Recognition of a helical surface on ribosomal protein L30e by a nanobody

A helical surface that mixes charged side chains with methionines, leucines and aromatic rings poses a double problem. A binder must cover the nonpolar groups closely, yet compensate any polar group that it deprives of water. The target here was the 50S ribosomal protein L30e from a TACK group archaeon, and the binder was a 118-residue nanobody. All structures and binding effects are model predictions, and experiments might show otherwise.

Target sequence: MEDEVRLAYSSGKVIIGYRKAVKYLKTGKEKPKAIVIAENMPSHMRDMILYLAKMSNVPVIKYPGKSIDLGRAVRKPFFVSTIVIIDPGESRILELAEQKEGS

Starting nanobody: QVQLQESGGGLVQAGGSLRLSCAGSGRTSLISVMAWFRQAPGKEREFVSSIVIRYGDTVYRDSVKGRFTIARDNAANAVYLQMNSLKPEDTAVYYCAAFISRSNTVYWGQGTQVTVSS

Predicted complex (target, then binder):
Amino acid sequence: MEDEVRLAYSSGKVIIGYRKAVKYLKTGKEKPKAIVIAENMPSHMRDMILYLAKMSNVPVIKYPGKSIDLGRAVRKPFFVSTIVIIDPGESRILELAEQKEGS
Amino acid sequence: QVQLQESGGGLVQAGGSLRLSCAGSGRTSLISVMAWFRQAPGKEREFVSSIVIRYGDTVYRDSVKGRFTIARDNAANAVYLQMNSLKPEDTAVYYCAAFISRSNTVYWGQGTQVTVSS
Repeated sequence: MEDEVRLAYSSGKVIIGYRKAVKYLKTGKEKPKAIVIAENMPSHMRDMILYLAKMSNVPVIKYPGKSIDLGRAVRKPFFVSTIVIIDPGESRILELAEQKEGS
Repeated sequence: QVQLQESGGGLVQAGGSLRLSCAGSGRTSLISVMAWFRQAPGKEREFVSSIVIRYGDTVYRDSVKGRFTIARDNAANAVYLQMNSLKPEDTAVYYCAAFISRSNTVYWGQGTQVTVSS
């Protein structure tokens, strides 16, 4: 998972951060391909993101790691709870999300 | 399993105020987020405001921020939308929505008409 998120960051187009993700999703203008969330995302933030994603019909990918791990995946020196995938580029991240939907 | 009923809509002059209410019944303890949407004739339904029921975190559409306030009354299983400084552009049917994160399910109310005359 880490390598596919990093590849999406390096080869595609992503939005990093909860506040930016909320801003992007509440407009509904350009539909992202997916939203990645960290395991330890605070429940109030998670519920808001899950809600906005549902209303925009955007799949949510649960990253198997904490916000420090997700920050490392996108080469940021800060905790990252939320990443919006606009263009996965060469990444197969969306294929991994489809494998998880069966749970 | 959840029913929502909006009230408080009506006709008001520009610059005026209205307070919308949304009362929930049924399995309301499962609701994680409640929200207001609106739809003007010939337009798509658009987001207005939302609140995380347990924690009170709020989000607003930029065009209503500072004018509208969403508030919860958890004892009454209700949310309110205080709309101040109303503009003709705010004219729409306002819908209440409830989101249950556990089941990824949204429930909608029937809507209440808000009309702002110039």

Residues are numbered sequentially along each chain, without an antibody numbering scheme. Replacements were always made in the nanobody, and each design was compared with the template, the best sequence up to that point.

Design 1. Val33Ala, in CDR1, was predicted to diminish binding and was not kept. Neither this design nor the starting nanobody could be placed reliably on the target, so no contact could explain the cost of the smaller side chain.

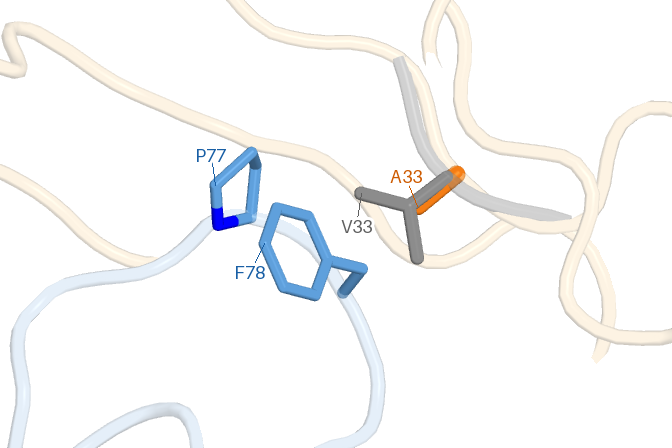
Val33Ala near target Pro77 and Phe78, with the earlier binder superimposed on the new pose; close-ups show old side chains in gray, new ones in orange and target residues in blue. Dashes in these pictures mark polar contacts in a single prediction; some don't hold up in repeat predictions, and the text doesn't count them.

Design 2. With Ser32Thr + Phe99Trp + Ser101Arg, predicted affinity was higher, and this became the template. A well-defined complex emerged. Thr32 in CDR1 touched target Asp47, while Trp99 in CDR3 lay against target Asp47, Leu50 and Tyr51. Arg101 formed a salt bridge with Asp47 and contacted Leu50, despite the like charge of target Arg46 nearby. A broader ring and a complementary charge plausibly helped, but the gain belonged to the three replacements together.

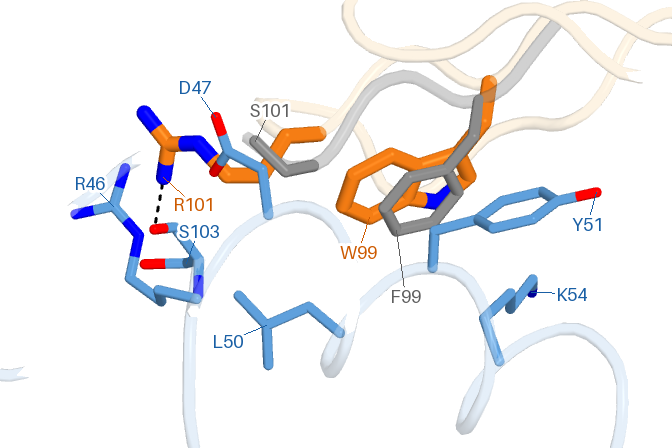
Phe99Trp + Ser101Arg beside target Arg46, Asp47, Leu50 and Tyr51.

Design 3. Ser50Lys, in CDR2, was expected to reduce affinity sharply. The serine had rested against target Tyr51, and with lysine the pose became uncertain. A long, charged side chain probably could not be accommodated in this largely nonpolar spot.

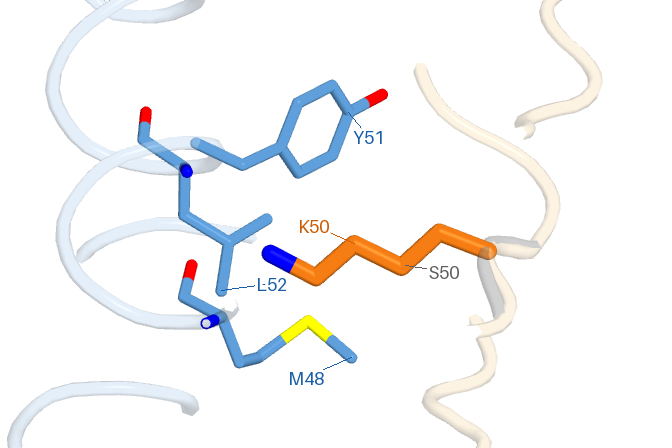
Ser50Lys superimposed on the template's pose, with target Met48, Tyr51 and Leu52.

Design 4. Tyr55Phe + Arg101Asp + Asn104Lys was predicted to bind far more weakly, and no reliable complex remained. In the template, Tyr55 had touched target Ser43 and His44, Arg101 had paired with Asp47, and Asn104 had made a backbone hydrogen bond to Lys54. Two replacements could have brought like charges together, Asp101 with target Asp47 and Lys104 with target Lys54, though neither was tested alone.

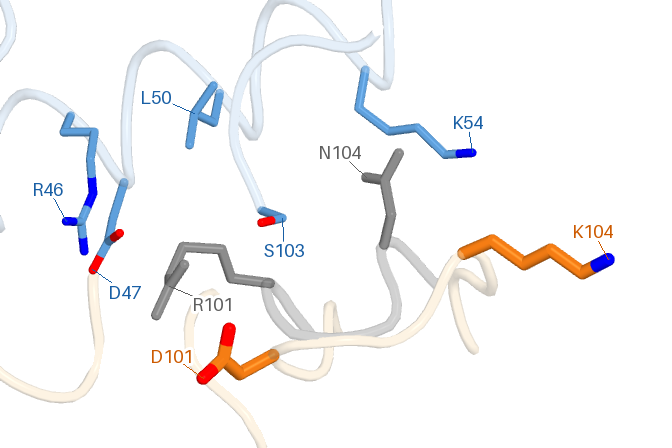
Arg101Asp + Asn104Lys superimposed on the template's pose, with target Arg46, Asp47, Leu50 and Lys54.

Design 5. Ser50Gly left predicted binding essentially unchanged, and the template kept its serine. The contact with target Tyr51 gave way to a glancing one with Met48. Given the lysine result, smallness seemed to matter more here than the hydroxyl.

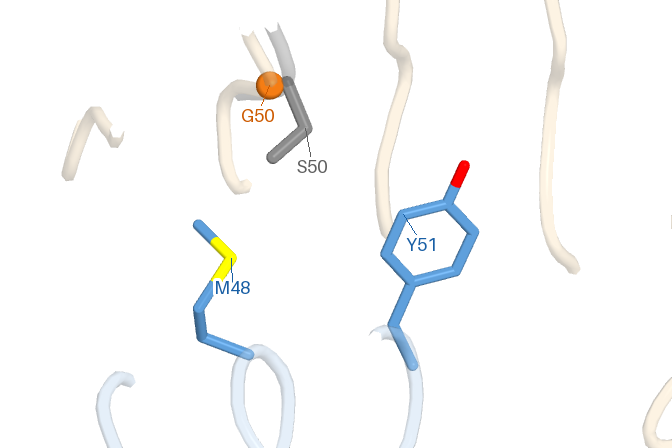
Ser50Gly beside target Met48 and Tyr51.

Design 6. For Val52Ala + Asp57Glu + Trp99Phe, predicted binding was much weaker and the pose unresolved. Val52 had contacted target Met48, Asp57 had met His44, and Trp99 had spanned Asp47, Leu50 and Tyr51. Shrinking two nonpolar side chains may have loosened the fit, but the longer acid could also have contributed.

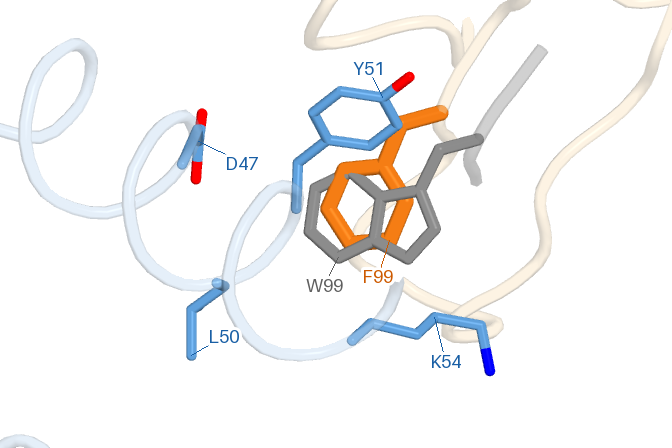
Trp99Phe with target Asp47, Leu50, Tyr51 and Lys54.

Design 7. Arg101Tyr was predicted to diminish binding greatly. The model no longer settled on a complex. Tyrosine might have covered target Leu50 as arginine had, but it could not form the salt bridge to Asp47.

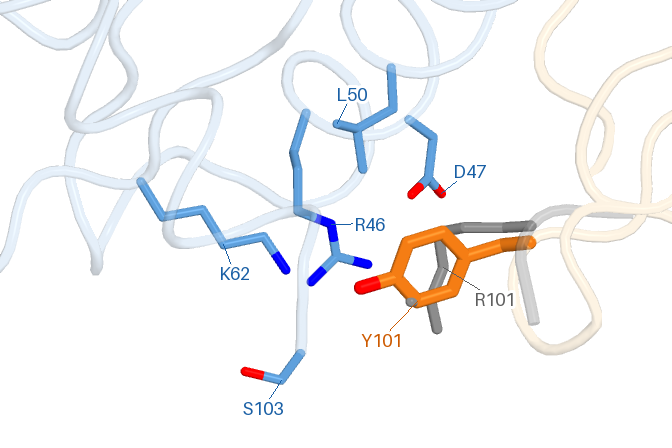
Arg101Tyr near target Arg46, Asp47 and Leu50.

Design 8. Predicted affinity was also far lower with Arg101Trp, which again left the pose in doubt. Like tyrosine, tryptophan removed the charge next to target Arg46, yet neither that relief nor a larger ring appeared to make up for the ion pair with Asp47.

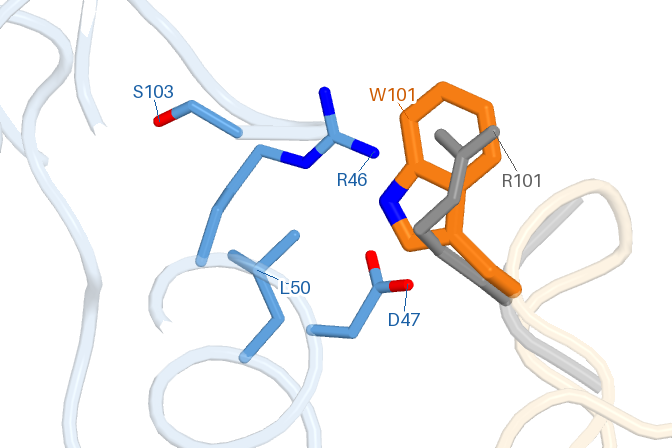
Arg101Trp near target Arg46, Asp47 and Leu50.

Design 9. Tyr55Phe + Asp57Met + Val106Ile was expected to reduce affinity and was set aside. Phe55 kept target His44 but lost Ser43, Met57 reached Met48 as well as His44, and Ile106 touched Lys54 and Met55 as valine had. Elsewhere, the nanobody's Asn104 lost its backbone hydrogen bond to Lys54. Added nonpolar contact was apparently insufficient, although no single replacement could be blamed.

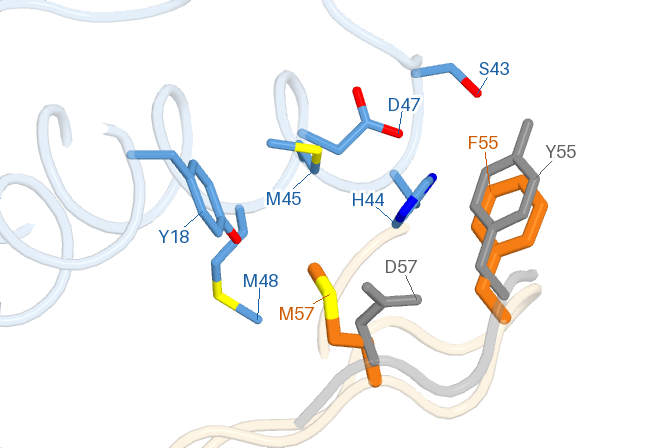
Asp57Met + Tyr55Phe with target Ser43, His44, Asp47 and Met48.

Design 10. Asp57Asn, in CDR2, was predicted to boost binding greatly and was carried forward. Aspartate had simply rested against target His44, whereas asparagine also hydrogen-bonded to its backbone. The two residues are nearly the same shape, but the amide can donate a hydrogen bond and is cheaper to desolvate, which probably explained the gain. The nanobody's Ser50 and Val52 also gained contacts with target Met48 and Asp47, respectively, while its Phe37 parted from Tyr51.

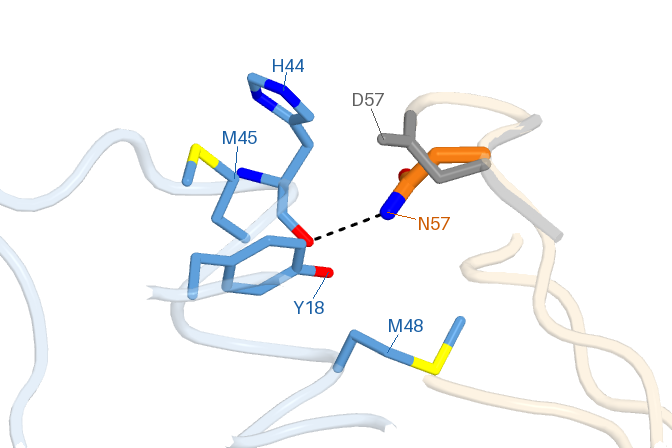
Asp57Asn beside target Tyr18, His44, Met45 and Met48.

Design 11. With Tyr55Leu, the nanobody was predicted to bind much more weakly. Tyrosine had covered target Ser43 and His44, but leucine reached only His44. Contact with target Tyr51 also shifted from the nanobody's Ser50 to its Phe37. A branched side chain seemed a poor substitute for a flat ring here.

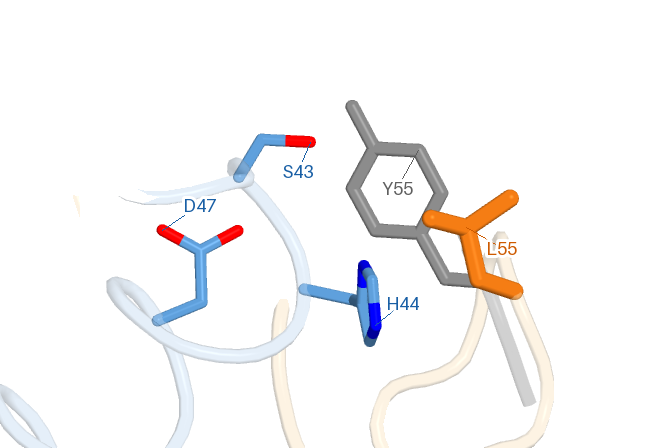
Tyr55Leu beside target Ser43, His44 and Asp47.

Design 12. Trp99Met gave far lower predicted affinity and no dependable pose. The indole had lain across target Leu50 and Tyr51. Methionine is also nonpolar, so the loss suggested a need for a broad, rigid surface, consistent with the poor showing of the earlier combination containing Phe99.

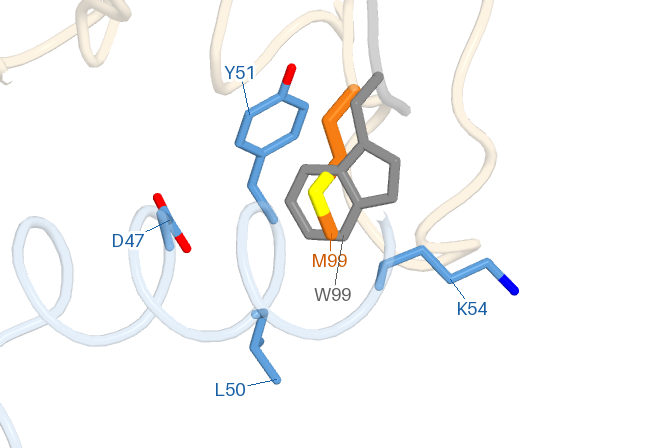
Trp99Met with target Asp47, Leu50, Tyr51 and Lys54.

Design 13. Arg101Gln was expected to reduce affinity severely, and the complex became ill-defined. Glutamine can donate hydrogen bonds but is shorter and neutral. Together with the aromatic replacements, it pointed to arginine's charge and reach toward target Asp47 as the useful properties.

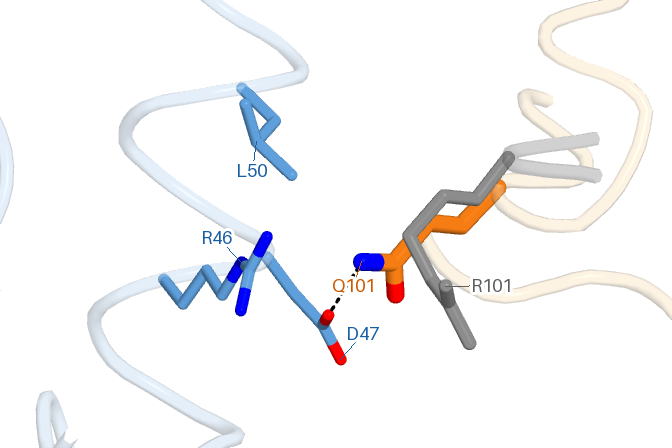
Arg101Gln near target Arg46, Asp47 and Leu50.

Design 14. Predicted binding was far weaker after Asn57Ser, and the nanobody could not be positioned with certainty. Serine was probably too short to reproduce asparagine's hydrogen bond to the backbone of target His44. Removing aspartate's charge thus seemed not to be enough in itself.

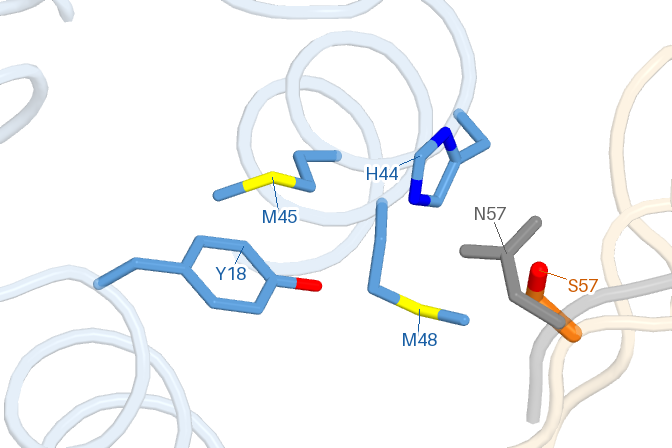
Asn57Ser near target Tyr18, His44, Met45 and Met48.

Design 15. Ala35Gly, in CDR1, was expected to enhance affinity and entered the template. Alanine had pressed against target Tyr51, whereas glycine only grazed it. Removing the methyl group may have given the ring room to settle, although the contacts alone did not explain the gain.

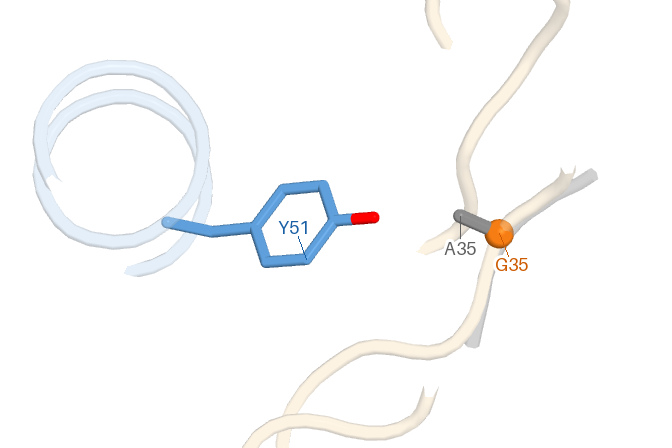
Ala35Gly beside target Tyr51.

Design 16. Tyr55Phe, now on its own, made no appreciable difference to predicted affinity, and tyrosine was retained. Phenylalanine preserved the contacts with target Ser43 and His44. Set against the leucine result, this suggested that the ring mattered and its hydroxyl was dispensable in this template.

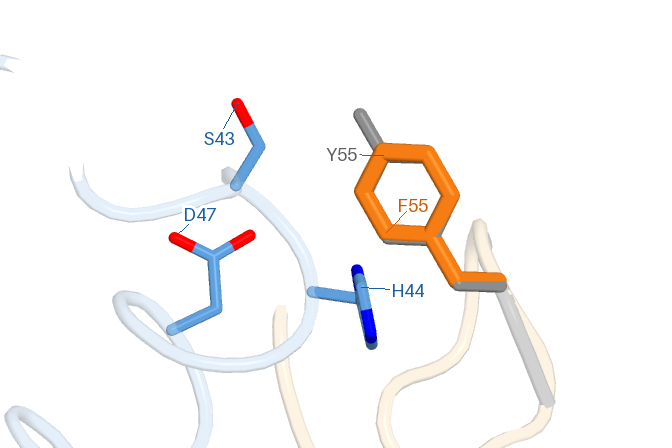
Tyr55Phe beside target Ser43, His44 and Asp47.

The best sequence was design 15, which carried Ser32Thr + Ala35Gly + Asp57Asn + Phe99Trp + Ser101Arg. It was predicted to bind far more tightly than the starting nanobody, through a confidently modelled interface.

Final nanobody: QVQLQESGGGLVQAGGSLRLSCAGSGRTSLITVMGWFRQAPGKEREFVSSIVIRYGNTVYRDSVKGRFTIARDNAANAVYLQMNSLKPEDTAVYYCAAWIRRSNTVYWGQGTQVTVSS

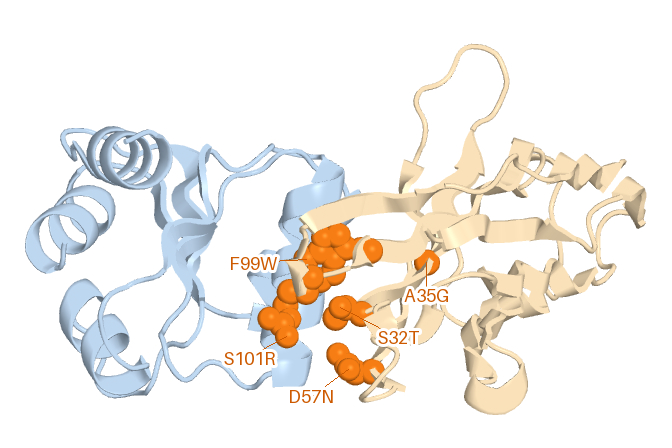
The final complex, with the target in pale blue, the nanobody in pale orange and side chains that differ from the start as orange spheres.

The predictions favored a binder that matched the target helix from Ser43 to Met55 with a few specific side chains. These were arginine at 101 to pair with target Asp47, tryptophan at 99 across Leu50 and Tyr51, asparagine at 57 to bond with the His44 backbone, and tyrosine or phenylalanine at 55 against Ser43 and His44. Beside target Tyr51, they favored small residues: glycine at 35 and serine or glycine at 50.

Other contacts in the final model were less well tested. The nanobody's Val52 and Val59 covered target Met48, its Phe37, Val106 and Trp108 surrounded Met55, its Asn104 made a backbone hydrogen bond to Lys54, and its Asp62 formed a salt bridge with Lys26. The changes to avoid, according to the predictions, were a neutral residue at 101, a nonaromatic one at 55 or 99, a short or acidic one at 57, and a long, charged one at 50.